Designing a nanobody against flagellar assembly factor FliW

A helical leucine stands out at this site on the bacterial flagellar assembly factor FliW: all three binding loops (CDRs) of the starting nanobody touch it, and CDR2 hydrogen-bonds to its backbone. All structures and outcomes here come from calculation, not from experiment.

Target sequence: MSGNVRTVSTTRFGLLEVGDDAMVRFPKGIPAFEDHTEWAFVGEDDSPVKWLQSLKDGDVALPVCPPHLILPSYQAKLTADDLKIIEASSEDELGIMVVLTIPGNVAEMTANLRAPLIFNYIKQLGCQVILSNEEYSVRHRVFAPGVPEASPCGGGEGS

Starting nanobody: QVQLQESGGGLVQAGGSLRLSCTTSGFTLSNNVMSWFRQAPGEEREFVGAIAAIGGGTDYADSVKGRFTISRDNAKNTFYLQMNSLKTEDTAVYYCAKWEFRWEGNFDKEYIYWGQGTQVTVSS

Predicted structure:
């Protein structure tokens, strides 16, 4: 559907113009935002983090990224009921995003790997799914506490 | 254009070690999910391990944890798999893979680029 542009005043992005093709509808909303059914993706094309902006409330935007950028082995096992909410068919291309929590110290960023957002991009529908697999955390740490990849004393330090 | 070329495969006795290399070009190595897969004859391609694009963490299949180590040298555009304590079950063609997510206006589309593979044969 072309031709219509919606304008939304937002806290994070100022006055946002959203074309019909950038919108995604959540028929059941998102937990804590159950009455927010209309959202839009916002962000730079080359940024791995996008924002899912509520079109109902300009103060509400959720940072999201593909979970495979954080945990390459990630797999969401979806049920037939999950697929029905987003009207998935065998020809539909489905996407997956996880919601990030970005505290003041970015090194403490977490991702909700237990409850991904699943998207049918052809039909522009989304839903949040709670996975039954308990191995995935709702607060998965994005940056391992840890071991620096390189020594400041120079590359190739043997010990 | 993305190029991936594996090397370092060969014949090794069980208990031995090999290091595989994947020479890359056409992209920034440190900004991408990079992974190793393997395929034994008559089997589907199996995940071995990967390094994340965000956070830099590594993740391994259970069958290789503690024996295999993934690393990269961004200056040389080279991605590595160090394989220690090799078992005959590790015999396979090993593939380097680069994962790319492209924003298509309203979603990230996943693309996987594969190398040609390098044979590892572990004899008893």
């Amino acid at each position: 559907m072309s031709g219509n542009v919606r304008t939304v005043s937002t806290t994070r992005f100022g006055l946002l113009e959203v074309g019909d093709d950038a919108m995604v509808r959540f028929p059941k909303g998102i937990p804590a935002f159950e009455d927010h059914t209309e959202w839009a993706f916002v962000g730079e094309d080359d940024s791995p983090v996008k924002w899912l902006q509520s079109l109902k409330d300009g103060d509400v935007a959720l940072p999201v990224c593909p979970p495979h950028l954080i945990l390459p082995s990630y797999q969401a096992k979806l049920t037939a009921d999950d697929l029905k909410i987003i009207e998935a068919s065998s020809e539909d291309e489905l996407g997956i995003m996880v919601v990030l929590t970005i505290p003041g110290n970015v090194a403490e960023m977490t991702a909700n790997l237990r409850a991904p957002l699943i998207f049918n991009y052809i039909k522009q529908l989304g839903c949040q799914v709670i996975l039954s697999n308990e191995e995935y955390s709702v607060r998965h740490r994005v940056f391992a506490p840890g071991v620096p990849e390189a020594s400041p004393c120079g590359g190739g330090e043997g010990s | 254009q993305v190029q991936l070329q594996e090397s370092g495969g060969g014949l090794v006795q069980a208990g031995g070690s090999l290091r595989l290399s994947c020479t890359t070009s056409g992209f920034t190595l440190s900004n991408n999910v990079m992974s190793w897969f393997r395929q034994a004859p008559g089997e589907e391609r199996e995940f071995v391990g990967a390094i994340a694009a965000i956070g830099g963490g590594t993740d391994y299949a259970d069958s290789v944890k503690g024996r295999f180590t993934i690393s990269r040298d961004n200056a040389k555009n080279t991605f590595y798999l160090q394989m220690n304590s090799l078992k005959t079950e590790d015999t396979a063609v090993y593939y380097c893979a680069k994962w790319e997510f492209r924003w298509e206006g309203n979603f990230d589309k996943e693309y996987i680029y594969w190398g040609q593979g390098t044979q590892v044969t572990v004899s008893s």

Residues are numbered sequentially along each chain, not by an antibody scheme. Each nanobody mutant is built on, and compared with, the best design so far.

1. W99T replaces a CDR3 tryptophan that rests against FliW His68 and Pro72. The mutation is predicted to be helpful and is kept. Thr99 makes no lasting contact, but the nanobody shifts, so removing the bulky ring may let other residues settle better.

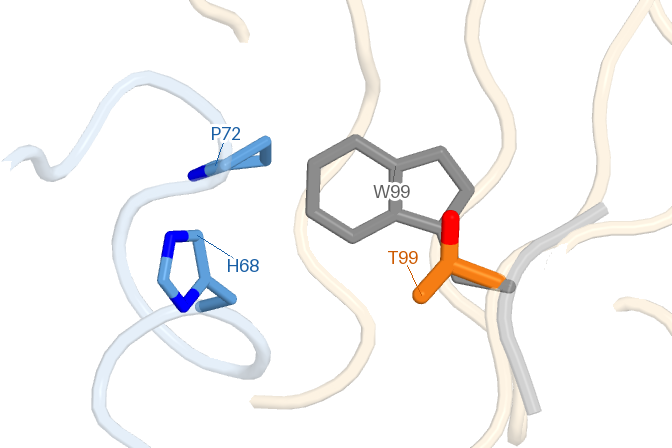
W99T beside FliW His68 and Pro72, with the old side chain gray, the new one orange and target residues blue. Here and below, any dashes link polar atoms that lie close in one sampled model; the text goes by what most predictions agree on, which may be fewer bonds.

2. F101Y/F107R/D108F alters CDR3, where Phe101 touches FliW Pro66, His68 and Leu69, Phe107 touches FliW Glu93 and Tyr121, and Asp108 touches FliW Pro66 and Met97. The calculation favors this mutant, which becomes the best design so far. In a shifted pose, Tyr101 keeps the same partners, Arg107 forms a salt bridge with Glu93, and Phe108 also reaches FliW Pro48 and Lys50. A ring plausibly suits that largely nonpolar patch better than a carboxylate, though no single mutation can be credited.

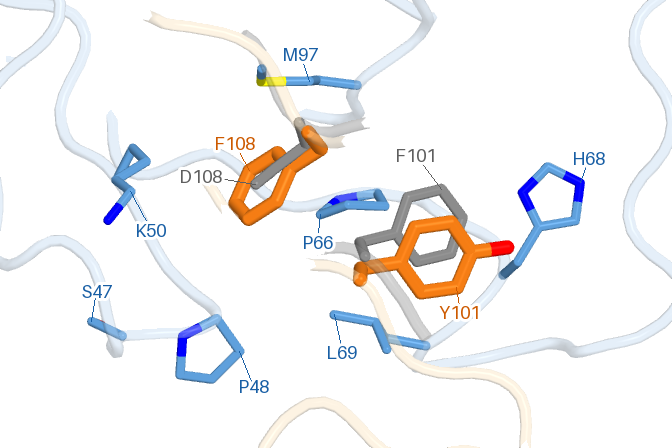
D108F and F101Y with FliW Pro48, Lys50, Pro66, His68, Leu69 and Met97.

3. D59Y changes a CDR2 aspartate that lies against FliW Pro72 and hydrogen-bonds to both the side chain and backbone of FliW Ser73. It is predicted to impair binding and is dropped. The pose shifts and Tyr59 finds no stable partner, so the lost hydrogen bonds are the likely cost.

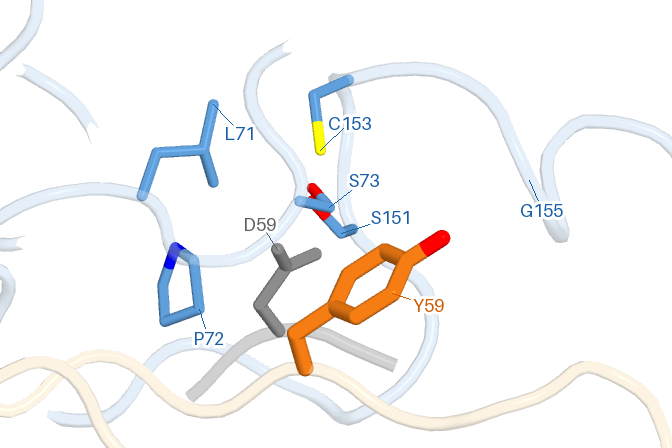
D59Y near FliW Leu71, Pro72 and Ser73.

4. T99F/R107F/F108E replaces Thr99, which has no regular partner, Arg107, which meets FliW Glu93 and Tyr121, and Phe108, which covers FliW Pro48, Lys50, Pro66 and Met97. The mutant is strongly disfavored by the calculation. Phe99 gains no firm contact, the salt bridge disappears, and Glu108 retains only Pro66, which nanobody Tyr101 loses. Returning a charge to the nonpolar patch may contribute, but the effects cannot be separated.

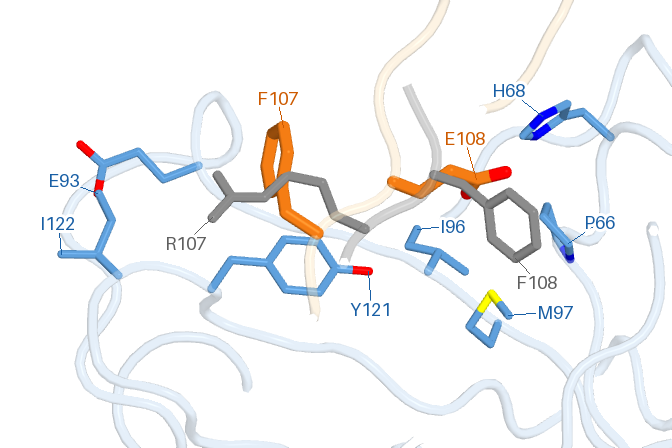
F108E and R107F with FliW Pro66, Glu93, Met97 and Tyr121.

5. I51P swaps a CDR2 isoleucine that only grazes FliW Pro72. It is predicted to be harmless but brings no gain, so Ile51 stays. Pro51 is equally peripheral, and contacts gained by nanobody Phe47 may offset those lost by its Ala52 and Phe108.

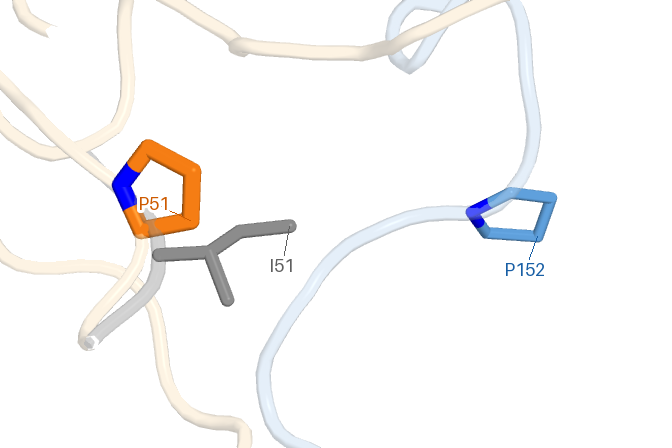
I51P near FliW Pro152.

6. W103V replaces the CDR3 tryptophan that lies across FliW Phe41, Asp45, Lys50 and Met97. This is predicted to be very harmful. Val103 reaches only Lys50 and the nanobody moves, probably because a short branched side chain cannot span the surface that the indole covers.

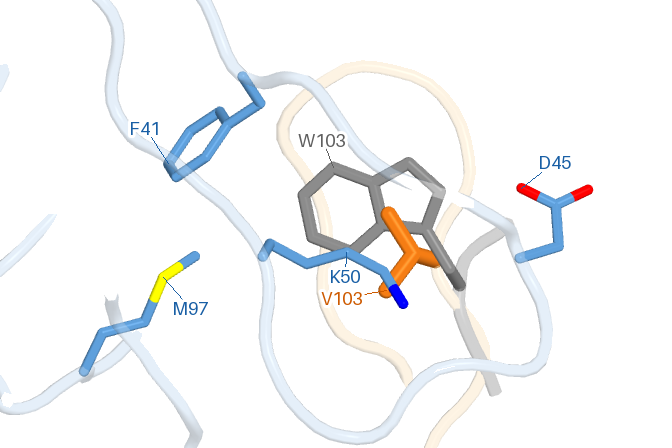
W103V with FliW Phe41, Asp45, Lys50 and Met97.

7. I54K changes a CDR2 isoleucine that contacts FliW Leu69 and Val142 and shares a backbone hydrogen bond with Leu69. The calculation disfavors it. In the shifted pose, Lys54 instead touches Ser159 at the end of the target chain, and nanobody Ala53 no longer packs against Leu69. A charged side chain seems poorly suited to this hydrophobic spot.

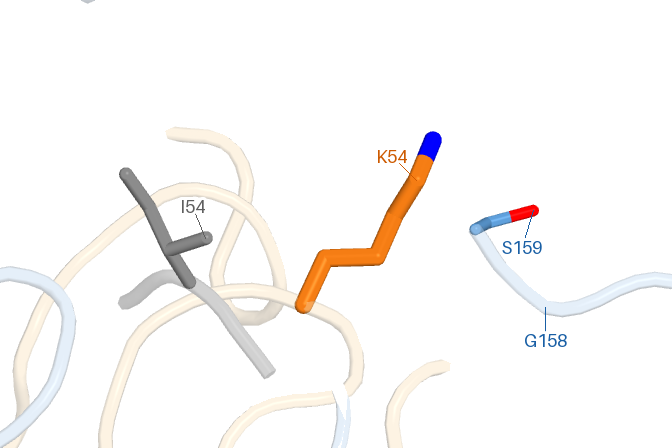
I54K near FliW Gly158 and Ser159, with the old nanobody laid onto the new pose.

8. R107H exchanges the arginine that pairs with FliW Glu93 and leans on FliW Tyr121. Binding is predicted to improve, and the mutation is carried forward. His107 gives up the salt bridge but stays on Tyr121, whose backbone gains a hydrogen bond with nanobody Asn106, while framework Phe47 regains FliW Ser73. A compact fit around Tyr121 may be worth more than the charge pair.

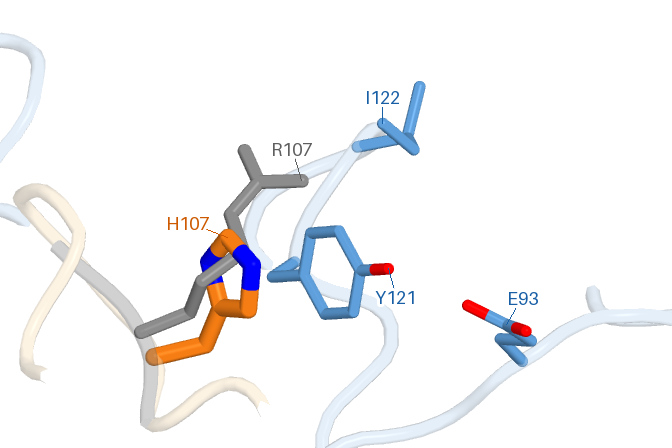
R107H with FliW Glu93, Tyr121 and Ile122.

9. I51V shortens the isoleucine that skims FliW Pro72. The calculation is indifferent, and the mutation is not kept. Val51 remains marginal to the interface, which probably explains the tolerance, although nanobody Asn106 gains some packing against FliW Tyr121.

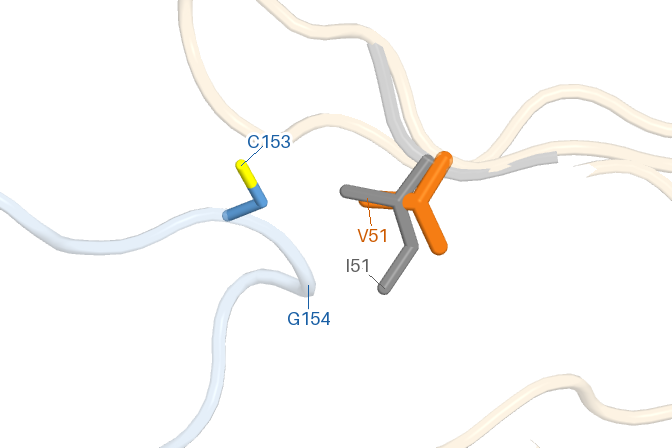
I51V near FliW Cys153 and Gly154.

10. D59G/Y101D/N106E replaces Asp59, hydrogen-bonded to FliW Ser73, Tyr101, seated on FliW Pro66, His68 and Leu69, and Asn106, hydrogen-bonded to the backbone of FliW Tyr121. Together they are predicted to impair binding severely. The nanobody cannot be placed reliably, so no new contacts can be described. Disturbing separate anchors at once is a plausible cause.

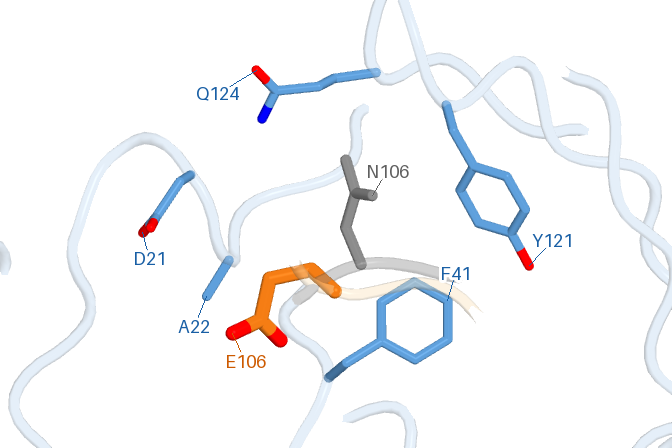
N106E near FliW Asp21, Ala22, Phe41, Tyr121 and Gln124.

11. H107F changes the histidine resting on FliW Tyr121. The mutant is disfavored by the calculation. Phe107 touches FliW Glu93 as well as Tyr121, and nanobody Arg72 and Lys109 gain salt bridges to FliW Glu149 and Glu93, respectively. These added contacts do not explain the result, though a polar ring may be a better neighbor for Glu93.

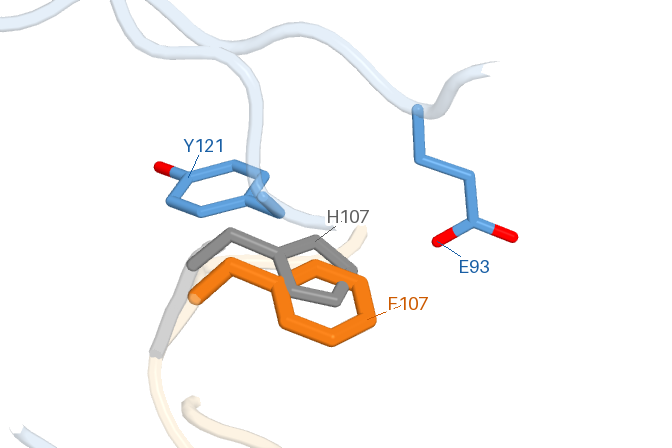
H107F with FliW Glu93 and Tyr121.

12. A50V/Y101H/W103I alters Ala50, on FliW Pro72, Tyr101, on FliW Pro66, His68 and Leu69, and Trp103, on the target patch around Phe41 and Met97. The combination is predicted to be very harmful. The nanobody adopts a different pose: Val50 keeps Pro72, His101 holds only His68, and Ile103 moves to FliW Leu94, Gly95 and Ile96. Losing the tryptophan probably contributes, given W103V, but it is not isolated here.

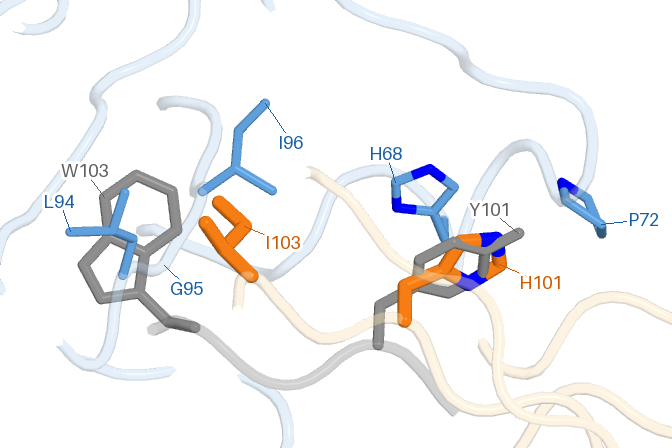
W103I and Y101H with FliW His68, Pro72, Leu94, Gly95 and Ile96, the old nanobody laid onto the new pose.

13. N106I replaces the CDR3 asparagine that hydrogen-bonds to the backbone of FliW Tyr121. The calculation strongly disfavors it. Ile106 lies against FliW Ala22, Phe41 and Tyr121, but the pose shifts, separating nanobody Tyr101 from FliW Pro66 and nanobody Phe108 from FliW Lys50. The amide may position the loop in a way that a hydrocarbon cannot.

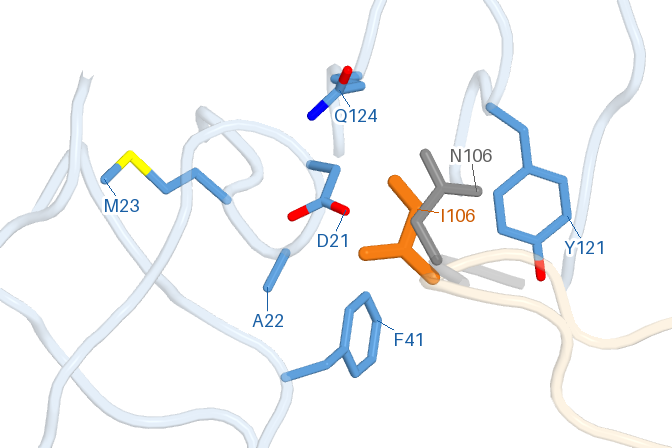
N106I with FliW Ala22, Phe41 and Tyr121.

14. Y101F/H107F/F108W exchanges rings in CDR3: Tyr101 meets FliW Pro66, His68 and Leu69, His107 meets FliW Tyr121, and Phe108 meets FliW Pro48, Lys50, Pro66 and Met97. The mutant is predicted to impair binding. All those contacts survive, with Phe107 adding FliW Phe119 and Trp108 adding FliW Ser47, so they offer no explanation. H107F, disfavored alone, could account for the loss.

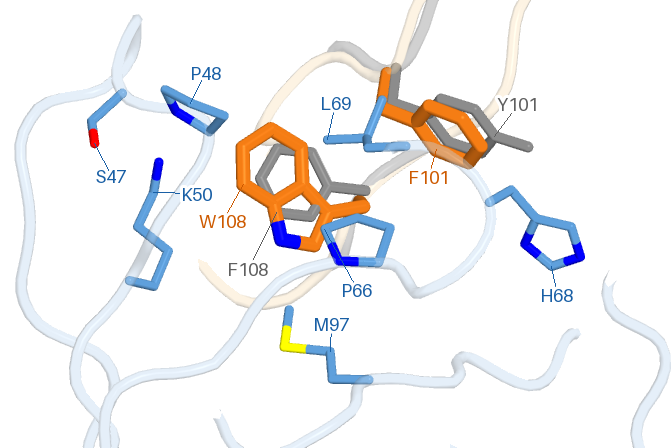
F108W and Y101F with FliW Ser47, Pro48, Lys50, Pro66, His68, Leu69 and Met97.

15. G55V adds a side chain to a CDR2 glycine that lightly brushes FliW Val142 and Phe143. It is predicted to be very harmful. Val55 contacts both, along with FliW Ile70, but nanobody Ala52 loses Ile70 and Ala53 loses its backbone hydrogen bond to FliW Leu69. The added bulk appears to lever the loop off the helix.

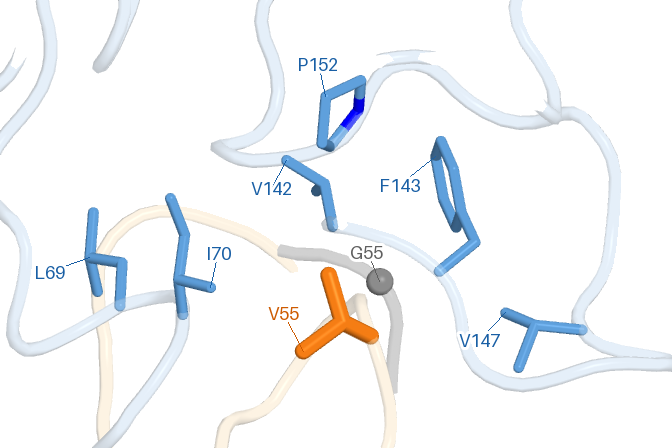
G55V with FliW Leu69, Ile70, Val142 and Phe143.

16. W103F puts a smaller ring in place of the tryptophan on FliW Phe41, Asp45, Lys50 and Met97. The calculation disfavors the change. Phe103 keeps Phe41 and Lys50 but loses Asp45 and Met97, suggesting that it only partly substitutes for the indole.

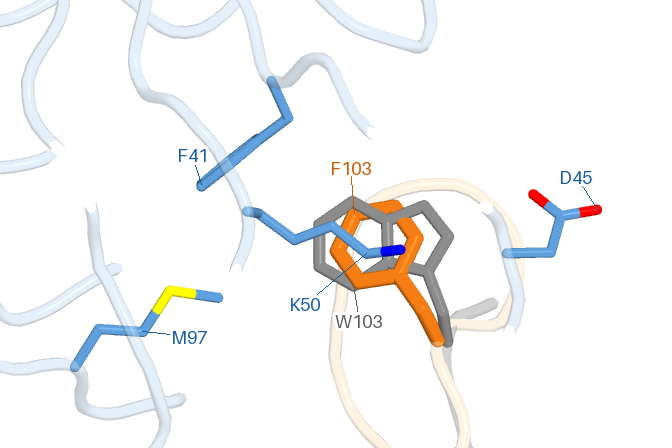
W103F with FliW Phe41, Asp45, Lys50 and Met97.

17. W103Y replaces the same tryptophan, on the same target patch, with a phenol ring. Binding is predicted to be greatly impaired. Tyr103 keeps FliW Asp45, Lys50 and Met97 but misses Phe41. Nanobody Asn106 also loses its hydrogen bond, and Phe108 leaves FliW Pro48 and Lys50. Aromatic character alone seems insufficient, since only tryptophan, of the residues tried, spans the whole patch.

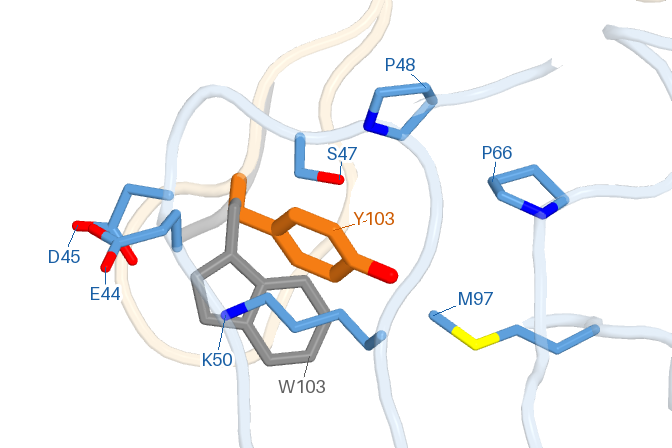
W103Y with FliW Asp45, Pro48, Lys50 and Met97.

The best design overall is mutant 8, which carries W99T/F101Y/F107H/D108F relative to the start. It is predicted to bind far better than the starting nanobody, and its interface is modelled with confidence.

Final sequence: QVQLQESGGGLVQAGGSLRLSCTTSGFTLSNNVMSWFRQAPGEEREFVGAIAAIGGGTDYADSVKGRFTISRDNAKNTFYLQMNSLKTEDTAVYYCAKTEYRWEGNHFKEYIYWGQGTQVTVSS

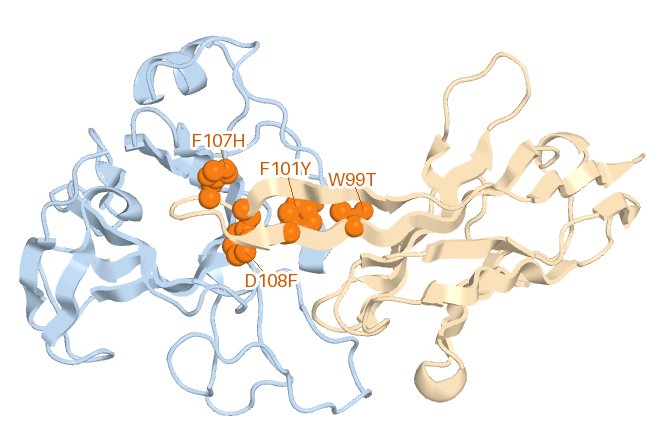
The final complex, with FliW pale blue, the nanobody pale orange and the side chains that differ from the start as orange spheres.

The predictions favor a binder whose CDR2 sits close against FliW Leu69 through Ser73. That means backbone hydrogen bonds from Ala53 and Ile54, a hydrophobic side chain at 54, glycine at 55, and Asp59 to hydrogen-bond with the target serine. Nanobody position 51 tolerates both proline and valine.

In CDR3, they favor the broad ring of Trp103 across FliW Phe41, Asp45, Lys50 and Met97, and the polar Asn106 and His107 beside FliW Tyr121. Small Thr99 is preferred to tryptophan. Aromatic residues at 101 and 108 appear to suit the surface around FliW Pro66, though that evidence comes only from combined mutations. The calculations argue against lysine at 54, bulk at 55 or 59, a smaller residue at 103, and purely hydrophobic side chains at 106 or 107, even where these add contacts.